# Tuning a nanobody against an Acinetobacter protein

The target was a type I secretion C-terminal target domain-containing protein from Acinetobacter, possibly just one domain of it.

Target sequence: MEATVTDKVGNDQFNTKAGIDTVIYKVLDQADATGGNGHDTWNDFNSSVGDKVNIKALLQGQNVNQSNIDQFVSVKSDGKGNTVISIDRDGTGSKFGDKVELLTLKNTDVTLQDLIDHNQLLY

Starting nanobody: EVQLVESGGGLVQPGRSLTLSCAASGSDISDRLVGWYRQAPGKQRELVAAIFGDKIIYADSVKGRFTISRDNAKNSIYLQMNSLRPEDTALYYCARILNRNFDAGYWGQGTQVTVSS

This is the structural model for those sequences.
Amino acid sequence: MEATVTDKVGNDQFNTKAGIDTVIYKVLDQADATGGNGHDTWNDFNSSVGDKVNIKALLQGQNVNQSNIDQFVSVKSDGKGNTVISIDRDGTGSKFGDKVELLTLKNTDVTLQDLIDHNQLLY
Amino acid sequence: EVQLVESGGGLVQPGRSLTLSCAASGSDISDRLVGWYRQAPGKQRELVAAIFGDKIIYADSVKGRFTISRDNAKNSIYLQMNSLRPEDTALYYCARILNRNFDAGYWGQGTQVTVSS
């Protein structure tokens, strides 16, 4: 029972307010490193209430699990109090290059493991 | 599994000092937003002190008496509590804080501090 936001092309701003919200990434451009989604910003992501980022479609065809997720996703501070999620849609494959920035979570201090621990990254 | 284990609580007389320790395991808390909360009987849990990078925040009621610090080599944080008062009596929790609104995602089990004559 979650509110759902499906991303669109371009660099979007998300303001989802209270409640549990999910941002779903679809493949809008199969050849593009972010699937055509650009680099979005989620201004009010709430780490403790279960807001979710769903990247399953972007990783379609990959056998992703907790032991190899770091080949596909990085989660790093931007040095300004925000967290940036970056993606390589085929991991160690040759189709896409290095990870590219997909989503900035404003005012958020989490690691990849924190997102996994709280079921906030769906892959 | 991220675990936070507090220690150093006890019974002390007013005006005395205690040092609380929190050892983290399962995750490196260096450069992370971490802090101490406390909950007195019948009260809501409240933030006491938080540290992120070189910045520190204290509750007004403890400023000048309490000092938060971090030892990255031991993956630990500390709370030095000086000039303790009966109103400081509470269960003290170490927390990993996940955003700038001080929402904690990981908690210890707590260590009791009792200040009584």
């Amino acid at each position: 029972m979650e509110a759902t936001v499906t991303d669109k092309v371009g660099n979007d701003q998300f303001n989802t307010k209270a409640g549990i919200d999910t941002v779903i990434y679809k493949v809008l451009d199969q050849a593009d490193a972010t699937g055509g989604n650009g680099h979005d910003t989620w201004n009010d992501f709430n780490s403790s209430v279960g807001d979710k980022v769903n990247i399953k479609a972007l990783l379609q065809g990959q056998n992703v699990n907790q032991s190899n997720i770091d080949q596909f996703v990085s989660v790093k501070s931007d040095g300004k109090g925000n967290t940036v999620i970056s993606i390589d849609r085929d991991g160690t494959g040759s189709k896409f290059g290095d990870k590219v920035e997909l989503l900035t979570l404003k005012n958020t201090d989490v690691t990849l493991q924190d997102l996994i621990d709280h079921n906030q990254l769906l892959y | 599994e991220v675990q936070l284990v507090e220690s150093g609580g006890g019974l002390v007389q007013p005006g005395r000092s205690l040092t609380l320790s929190c050892a983290a395991s399962g995750s490196d808390i260096s450069d992370r937003l971490v802090g101490w909360y406390r909950q007195a009987p019948g009260k809501q849990r409240e933030l006491v002190a938080a540290i992120f990078g070189d910045k520190i925040i204290y509750a007004d009621s403890v400023k000048g008496r309490f000092t938060i610090s971090r030892d990255n080599a031991k993956n630990s944080i500390y709370l030095q509590m000086n000039s303790l008062r009966p109103e400081d009596t509470a269960l003290y929790y170490c927390a990993r804080i996940l955003n700038r609104n001080f929402d904690a995602g990981y908690w210890g089990q707590g260590t009791q501090v009792t200040v009584s004559s």

The site combined target loops, around S47–S48 and N107–V110, with a helical patch bearing D114, D117 and H118. The nanobody's CDR1 met target D109, while its CDR3 stretched across both the loops and the helix. Residues are numbered sequentially along each chain, not by an antibody scheme.

All structures and binding changes here came from a computer model's assessment of each variant, not from measurement. Each candidate was made from, and compared with, the best design so far, called the parent.

## CDR1 and target D109

The first candidate carried R32G, at a CDR1 arginine that formed a salt bridge with target D109. The modelled interface deteriorated sharply, and the nanobody could not be placed reliably. Glycine has no side chain to offer the aspartate, so losing the charge pair was a likely cause.

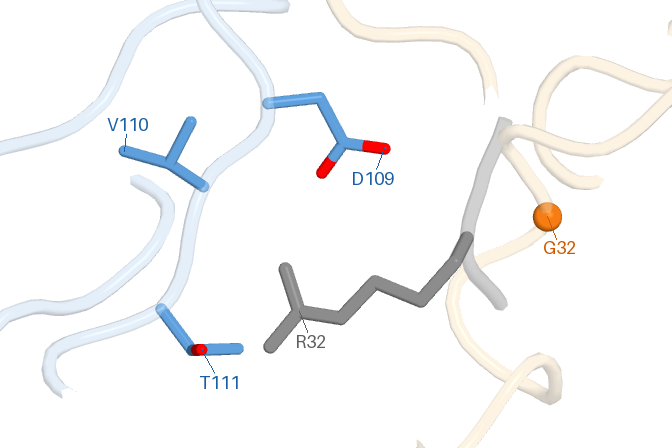
R32G overlaid on the parent's pose, with the old side chain in gray, the new residue in orange and target D109, V110 and T111 in blue. Only one of the repeated predictions is pictured each time, with dashes for its possible hydrogen bonds; the text goes by what most predictions agree on, which may be fewer bonds.

R32Q replaced the same partner of target D109 with a long, neutral amide. This candidate was predicted to bind far worse, again with no dependable pose. Glutamine can donate hydrogen bonds, so the result suggested that polarity alone could not replace arginine's charge and reach.

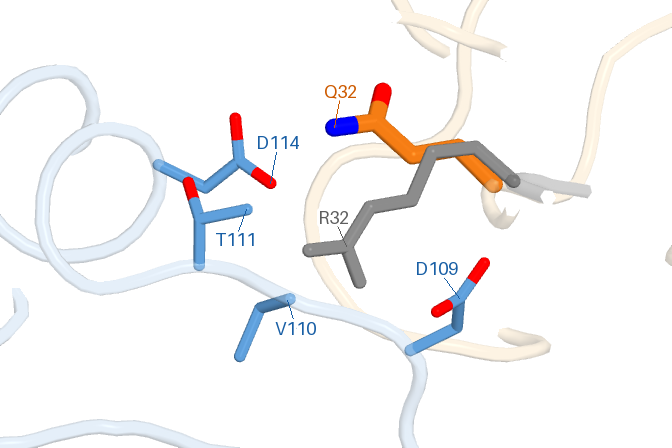
R32Q overlaid on the parent's pose, near target D109, V110, T111 and D114.

## CDR3 beside target S48 and H118

D103S and G105N came together. In the parent, D103 rested against target S48, and the backbone of G105 hydrogen-bonded to target H118. The pair underperformed in silico. Its placement was too uncertain to reveal new contacts, and the loss could not be assigned to either mutation.

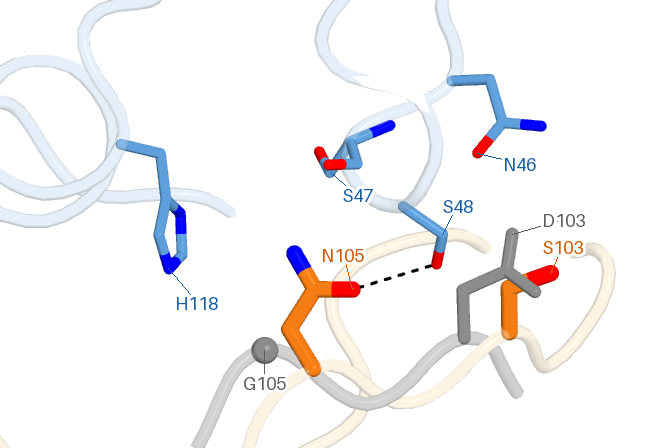
D103S and G105N with target N46, S47, S48 and H118.

D103N with G105A put an amide in place of the acid beside target S48 and added a methyl group to the residue bonded to target H118. The modelled interface deteriorated greatly, leaving no trustworthy pose. Both paired candidates had given position 105 a side chain, which may have strained the loop, though neither tested that separately.

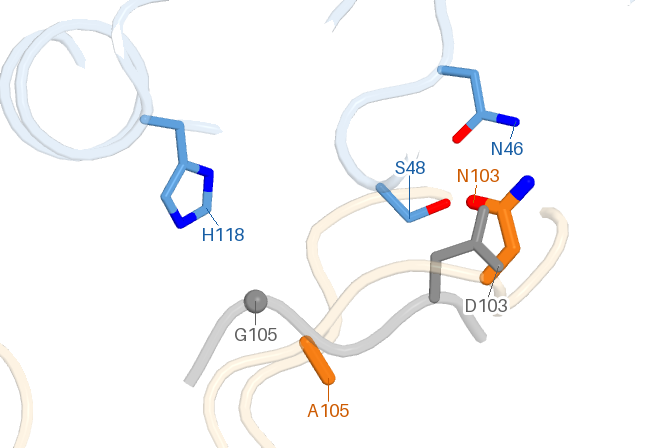
D103N and G105A with target N46, S48 and H118.

D103T changed only the aspartate lying against target S48. It outperformed the parent in silico and was carried forward. Threonine kept that contact and added a hydrogen bond to the backbone of target N46. Binder N99 also gained a bond to that backbone, while binder L98 stopped leaning on target S47. A small, uncharged, branched side chain may have seated CDR3 better along this loop.

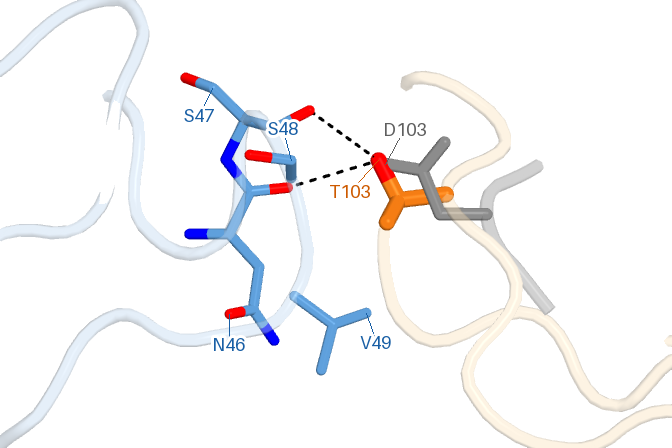
D103T beside target N46, S47, S48 and V49.

## Along the target's N107–V110 loop

R100G removed a side chain that lay against target N107, at a position also joined to N107 by a hydrogen bond between backbones. The candidate was predicted to bind worse. The backbone bond survived, but the packing vanished, as did binder L33's packing against target D109 and binder N99's bond to target N46. A side chain here probably helped steady the surrounding interface.

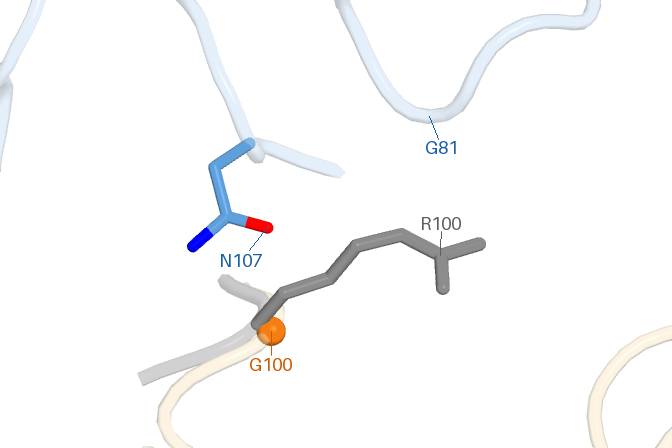
R100G with target G81 and N107.

L33I and L98K altered two leucines. Binder L33 touched target D109 and bonded to it through its own backbone, while binder L98 shared a backbone hydrogen bond with D109 and sat against target V110. The candidate underperformed badly in silico, with no credible pose. A charge beside valine could have been costly, as could isoleucine's branching near a bonded backbone, but the effects were not separable.

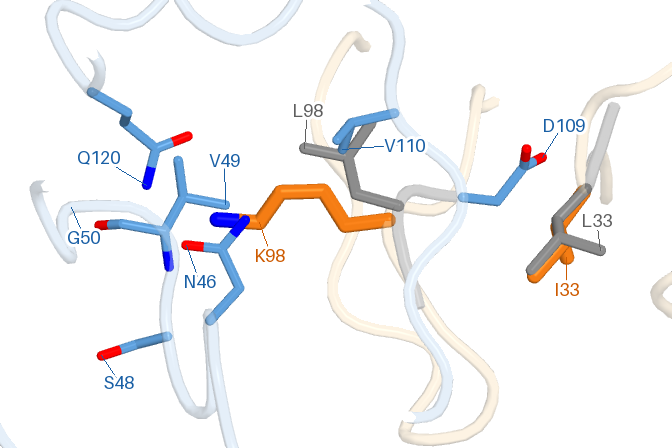
L33I and L98K overlaid on the parent's pose, with target residues including V49, D109 and V110.

R100F exchanged the arginine lying on target N107 for an aromatic ring. The modelled interface improved, and this candidate became the parent. Phenylalanine preserved the packing and backbone bond with N107 and also reached target G81. Elsewhere, binder R96 settled against target D109, and binder L98 against target V49. Glycine leaves its backbone exposed, which plausibly gave the flat ring a surface to cover.

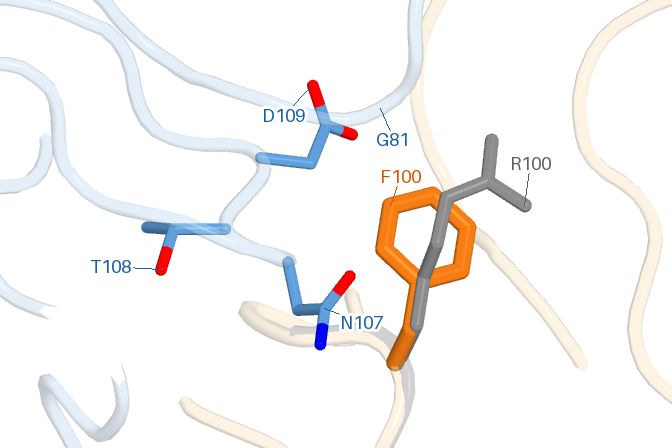
R100F among target G81, N107, T108 and D109.

## CDR2 at the rim

F52S and I57N made two hydrophobic CDR2 residues polar. F52 had only grazed target D109, and I57 had no persistent contact with the target. The candidate was predicted to bind better, so both mutations joined D103T and R100F in the parent. Neither new residue engaged the target steadily. The contacts therefore did not explain the gain, and neither mutation could be credited alone.

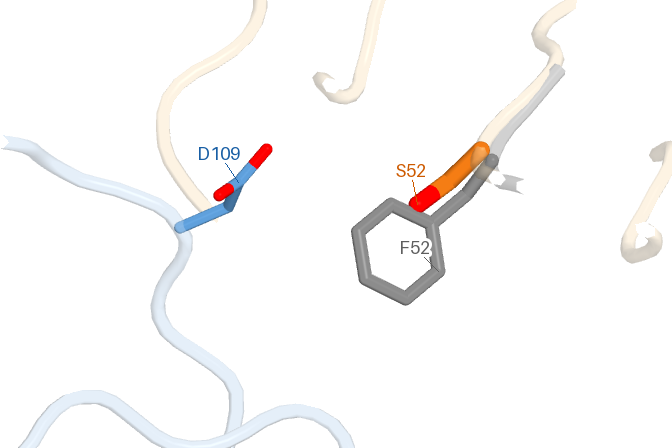
F52S shown with target D109.

## CDR3 facing target N46, G81 and N107

N99S shortened the residue bonded to the backbone of target N46, and the accompanying F100Y added a hydroxyl to the ring covering target G81 and N107. Together they underperformed in silico. Tyrosine retained phenylalanine's contacts, whereas serine lost the N46 bond and only brushed target N107, T108 and D109. That missing bond was a plausible cause, although a cost from the hydroxyl could not be excluded.

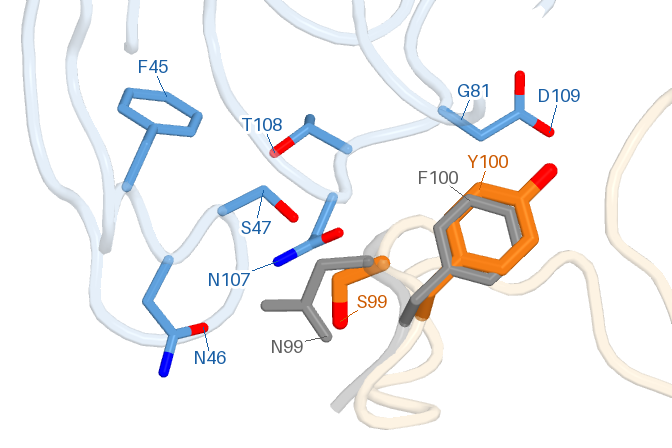
N99S and F100Y with target residues including N46, G81, N107 and D109.

F100D put a short acid in place of the ring on target G81 and N107. The modelled interface deteriorated severely. Aspartate still touched N107 and kept the backbone bond, but did not reach G81. Besides covering less surface, it brought negative charge toward an already acidic site, which may have added to the penalty.

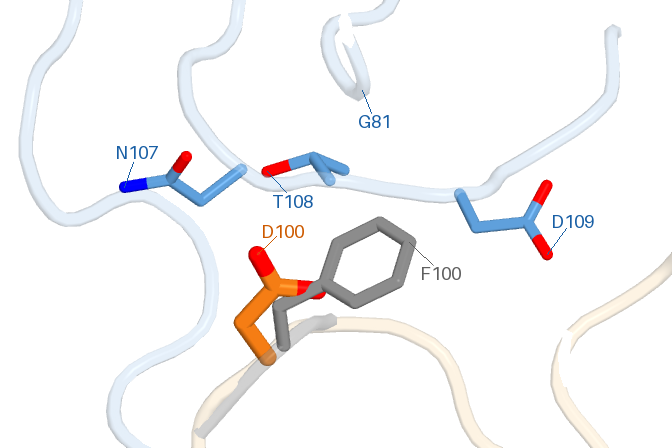
F100D with target G81, N107, T108 and D109.

F100M offered a flexible hydrophobic chain where the ring had met target G81 and N107. It was predicted to bind worse than the parent. Methionine held the N107 contacts but lost G81. Hydrophobicity alone seemed insufficient, since only the aromatic residues tried here spanned both target residues.

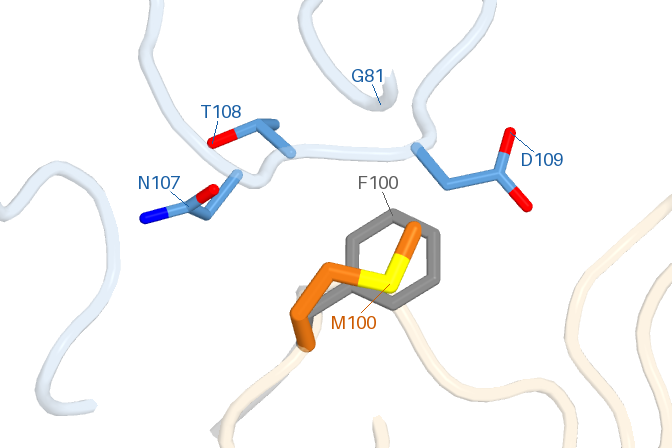
F100M beside target G81, N107, T108 and D109.

## Between the target's loops and helix

I97R introduced a long, positive side chain at a CDR3 position that made only glancing contact with target D109. In silico, it underperformed by a wide margin. Arginine formed no salt bridge with D109, and the surrounding contacts shifted. Binder L98 picked up target S47 and D114, and binder N99 switched its bond from target N46 to S47. Binder G105 lost its bond to target H118, and binder Y106 its packing against D114. Isoleucine may thus have supported the shape of CDR3.

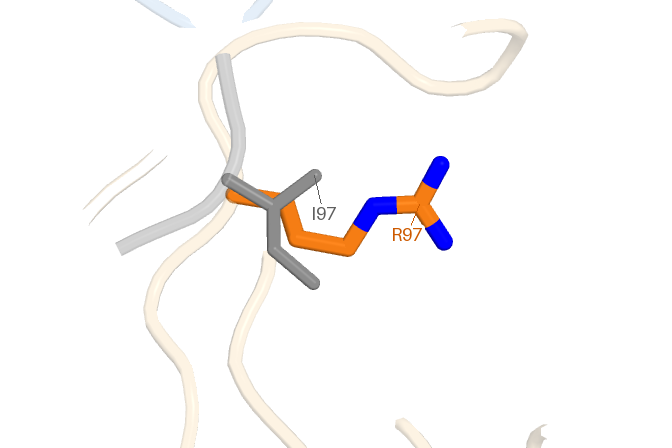
I97R, with no target residue near enough to be drawn.

R32Y and L98S replaced the arginine paired with target D109 and the leucine nestled against target V49 and V110. Predicted binding was far worse, and no reliable arrangement emerged. Tyrosine lacks the positive charge, and serine offers little nonpolar surface to the valines, so either change or both could have been responsible.

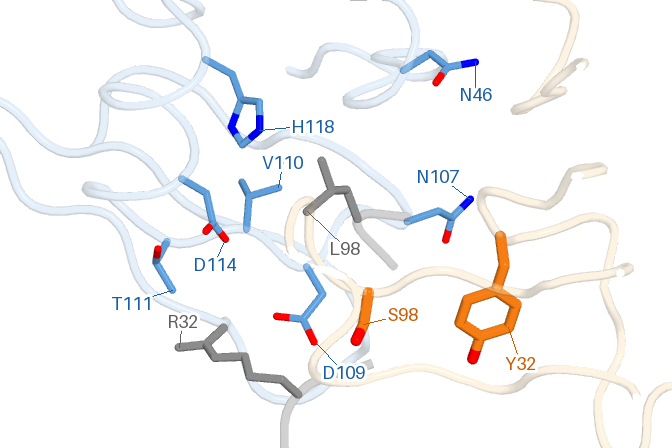
R32Y and L98S with target residues including D109, V110 and D114.

Y106H changed the tyrosine that hydrogen-bonded to target D114 and D117 and lay across both of them and H118. The modelled interface deteriorated steeply, and the nanobody's position became uncertain. Histidine is smaller and lacks the projecting hydroxyl, so it probably could not both cover the helix and reach its acids.

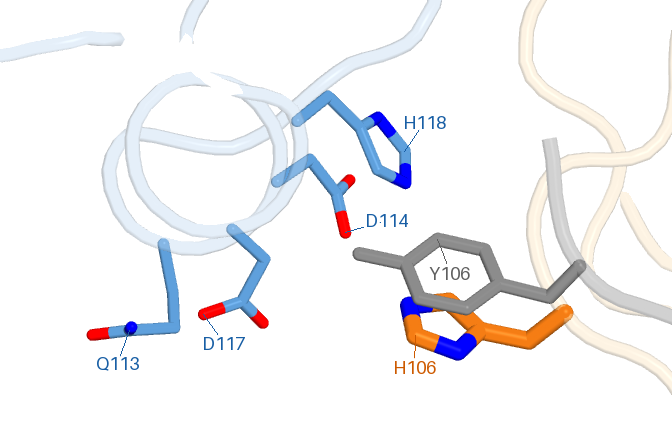
Y106H with target Q113, D114, D117 and H118.

I97Y placed a bulky ring where isoleucine had scarcely met target D109. The candidate underperformed heavily in silico and could not be positioned with confidence. As with arginine, a larger side chain may have disturbed the loop's shape. A residue can matter even when it hardly contacts the target.

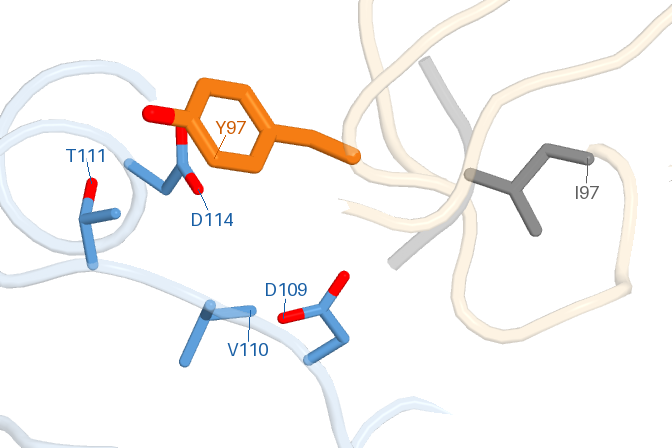
I97Y overlaid on the parent's pose, with target D109, V110, T111 and D114.

G105N, this time alone, altered the glycine whose backbone bonded to target H118. It was predicted to bind much worse, with no well-defined pose. This isolated a cost at position 105 and agreed with the earlier paired candidates. Glycine's small size or backbone freedom likely let CDR3 approach the helix.

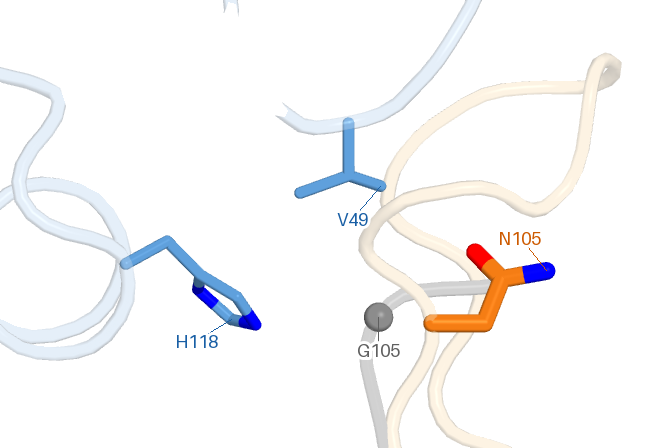
G105N overlaid on the parent's pose, near target V49 and H118.

N99T and A104Y changed the asparagine bonded to the backbone of target N46 and an alanine that just skimmed target V49. The modelled interface deteriorated greatly. Threonine touched N46 without the hydrogen bond, and tyrosine lay against target N46, V49 and G50. Binder F100 gained contact with target T108 and D109, and binder T103 bonded to the backbone of target S47.

At the helix, however, binder G105 lost its bond to target H118, while binder Y106 lost its packing against target D114 and its bond to D117. The new loop contacts apparently came at the expense of the hold on the helix, though neither mutation could be singled out.

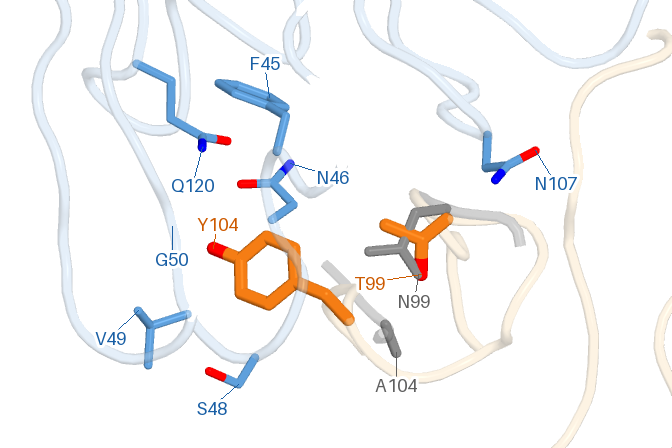
N99T and A104Y with target residues including N46, V49, G50 and N107.

## The whole interface

The best design carried F52S, I57N, R100F and D103T. It was predicted to bind far better than the starting nanobody, with moderate confidence in its modelled interface.

Final nanobody: EVQLVESGGGLVQPGRSLTLSCAASGSDISDRLVGWYRQAPGKQRELVAAISGDKINYADSVKGRFTISRDNAKNSIYLQMNSLRPEDTALYYCARILNFNFTAGYWGQGTQVTVSS

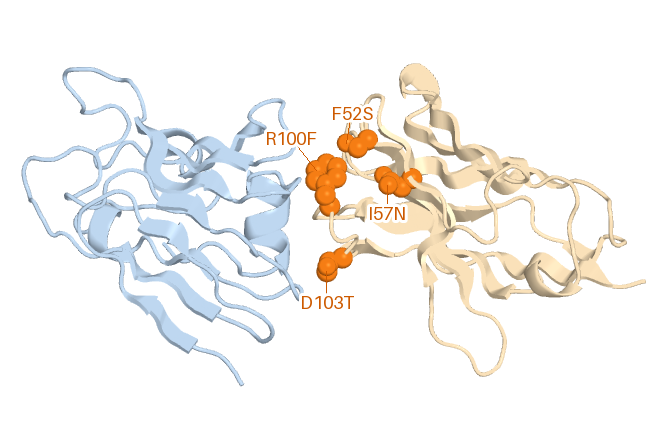
The final complex, with the target in pale blue, the nanobody in pale orange and the side chains that differ from the start as orange spheres.

The predictions favored a binder that met this target's acids with positive charge: R32 paired with target D109, and R96 with target D109 and D114. Backbone hydrogen bonds from binder positions 33, 98 and 100 held the target's N107–V110 loop. Alongside them, the preferred design placed leucine at 98 against target V49 and V110, and phenylalanine at 100 across target G81 and N107. At the target's helix, the predictions favored glycine at binder position 105 and tyrosine at 106.

Around that core, they favored threonine over aspartate at binder position 103, although its contacts were not evident in the final model, and the best design kept N99 bonded to the backbone of target N46. Isoleucine was preferred at binder position 97, and the polar CDR2 residues S52 and N57 were favored as a pair.

The predictions argued against removing the charge at binder position 32, enlarging 97, giving 105 a side chain, shrinking 106, or trading the ring at 100 for a nonaromatic residue, especially an acid. They also disfavored gaining contacts on the target's loops while giving up those on its helix.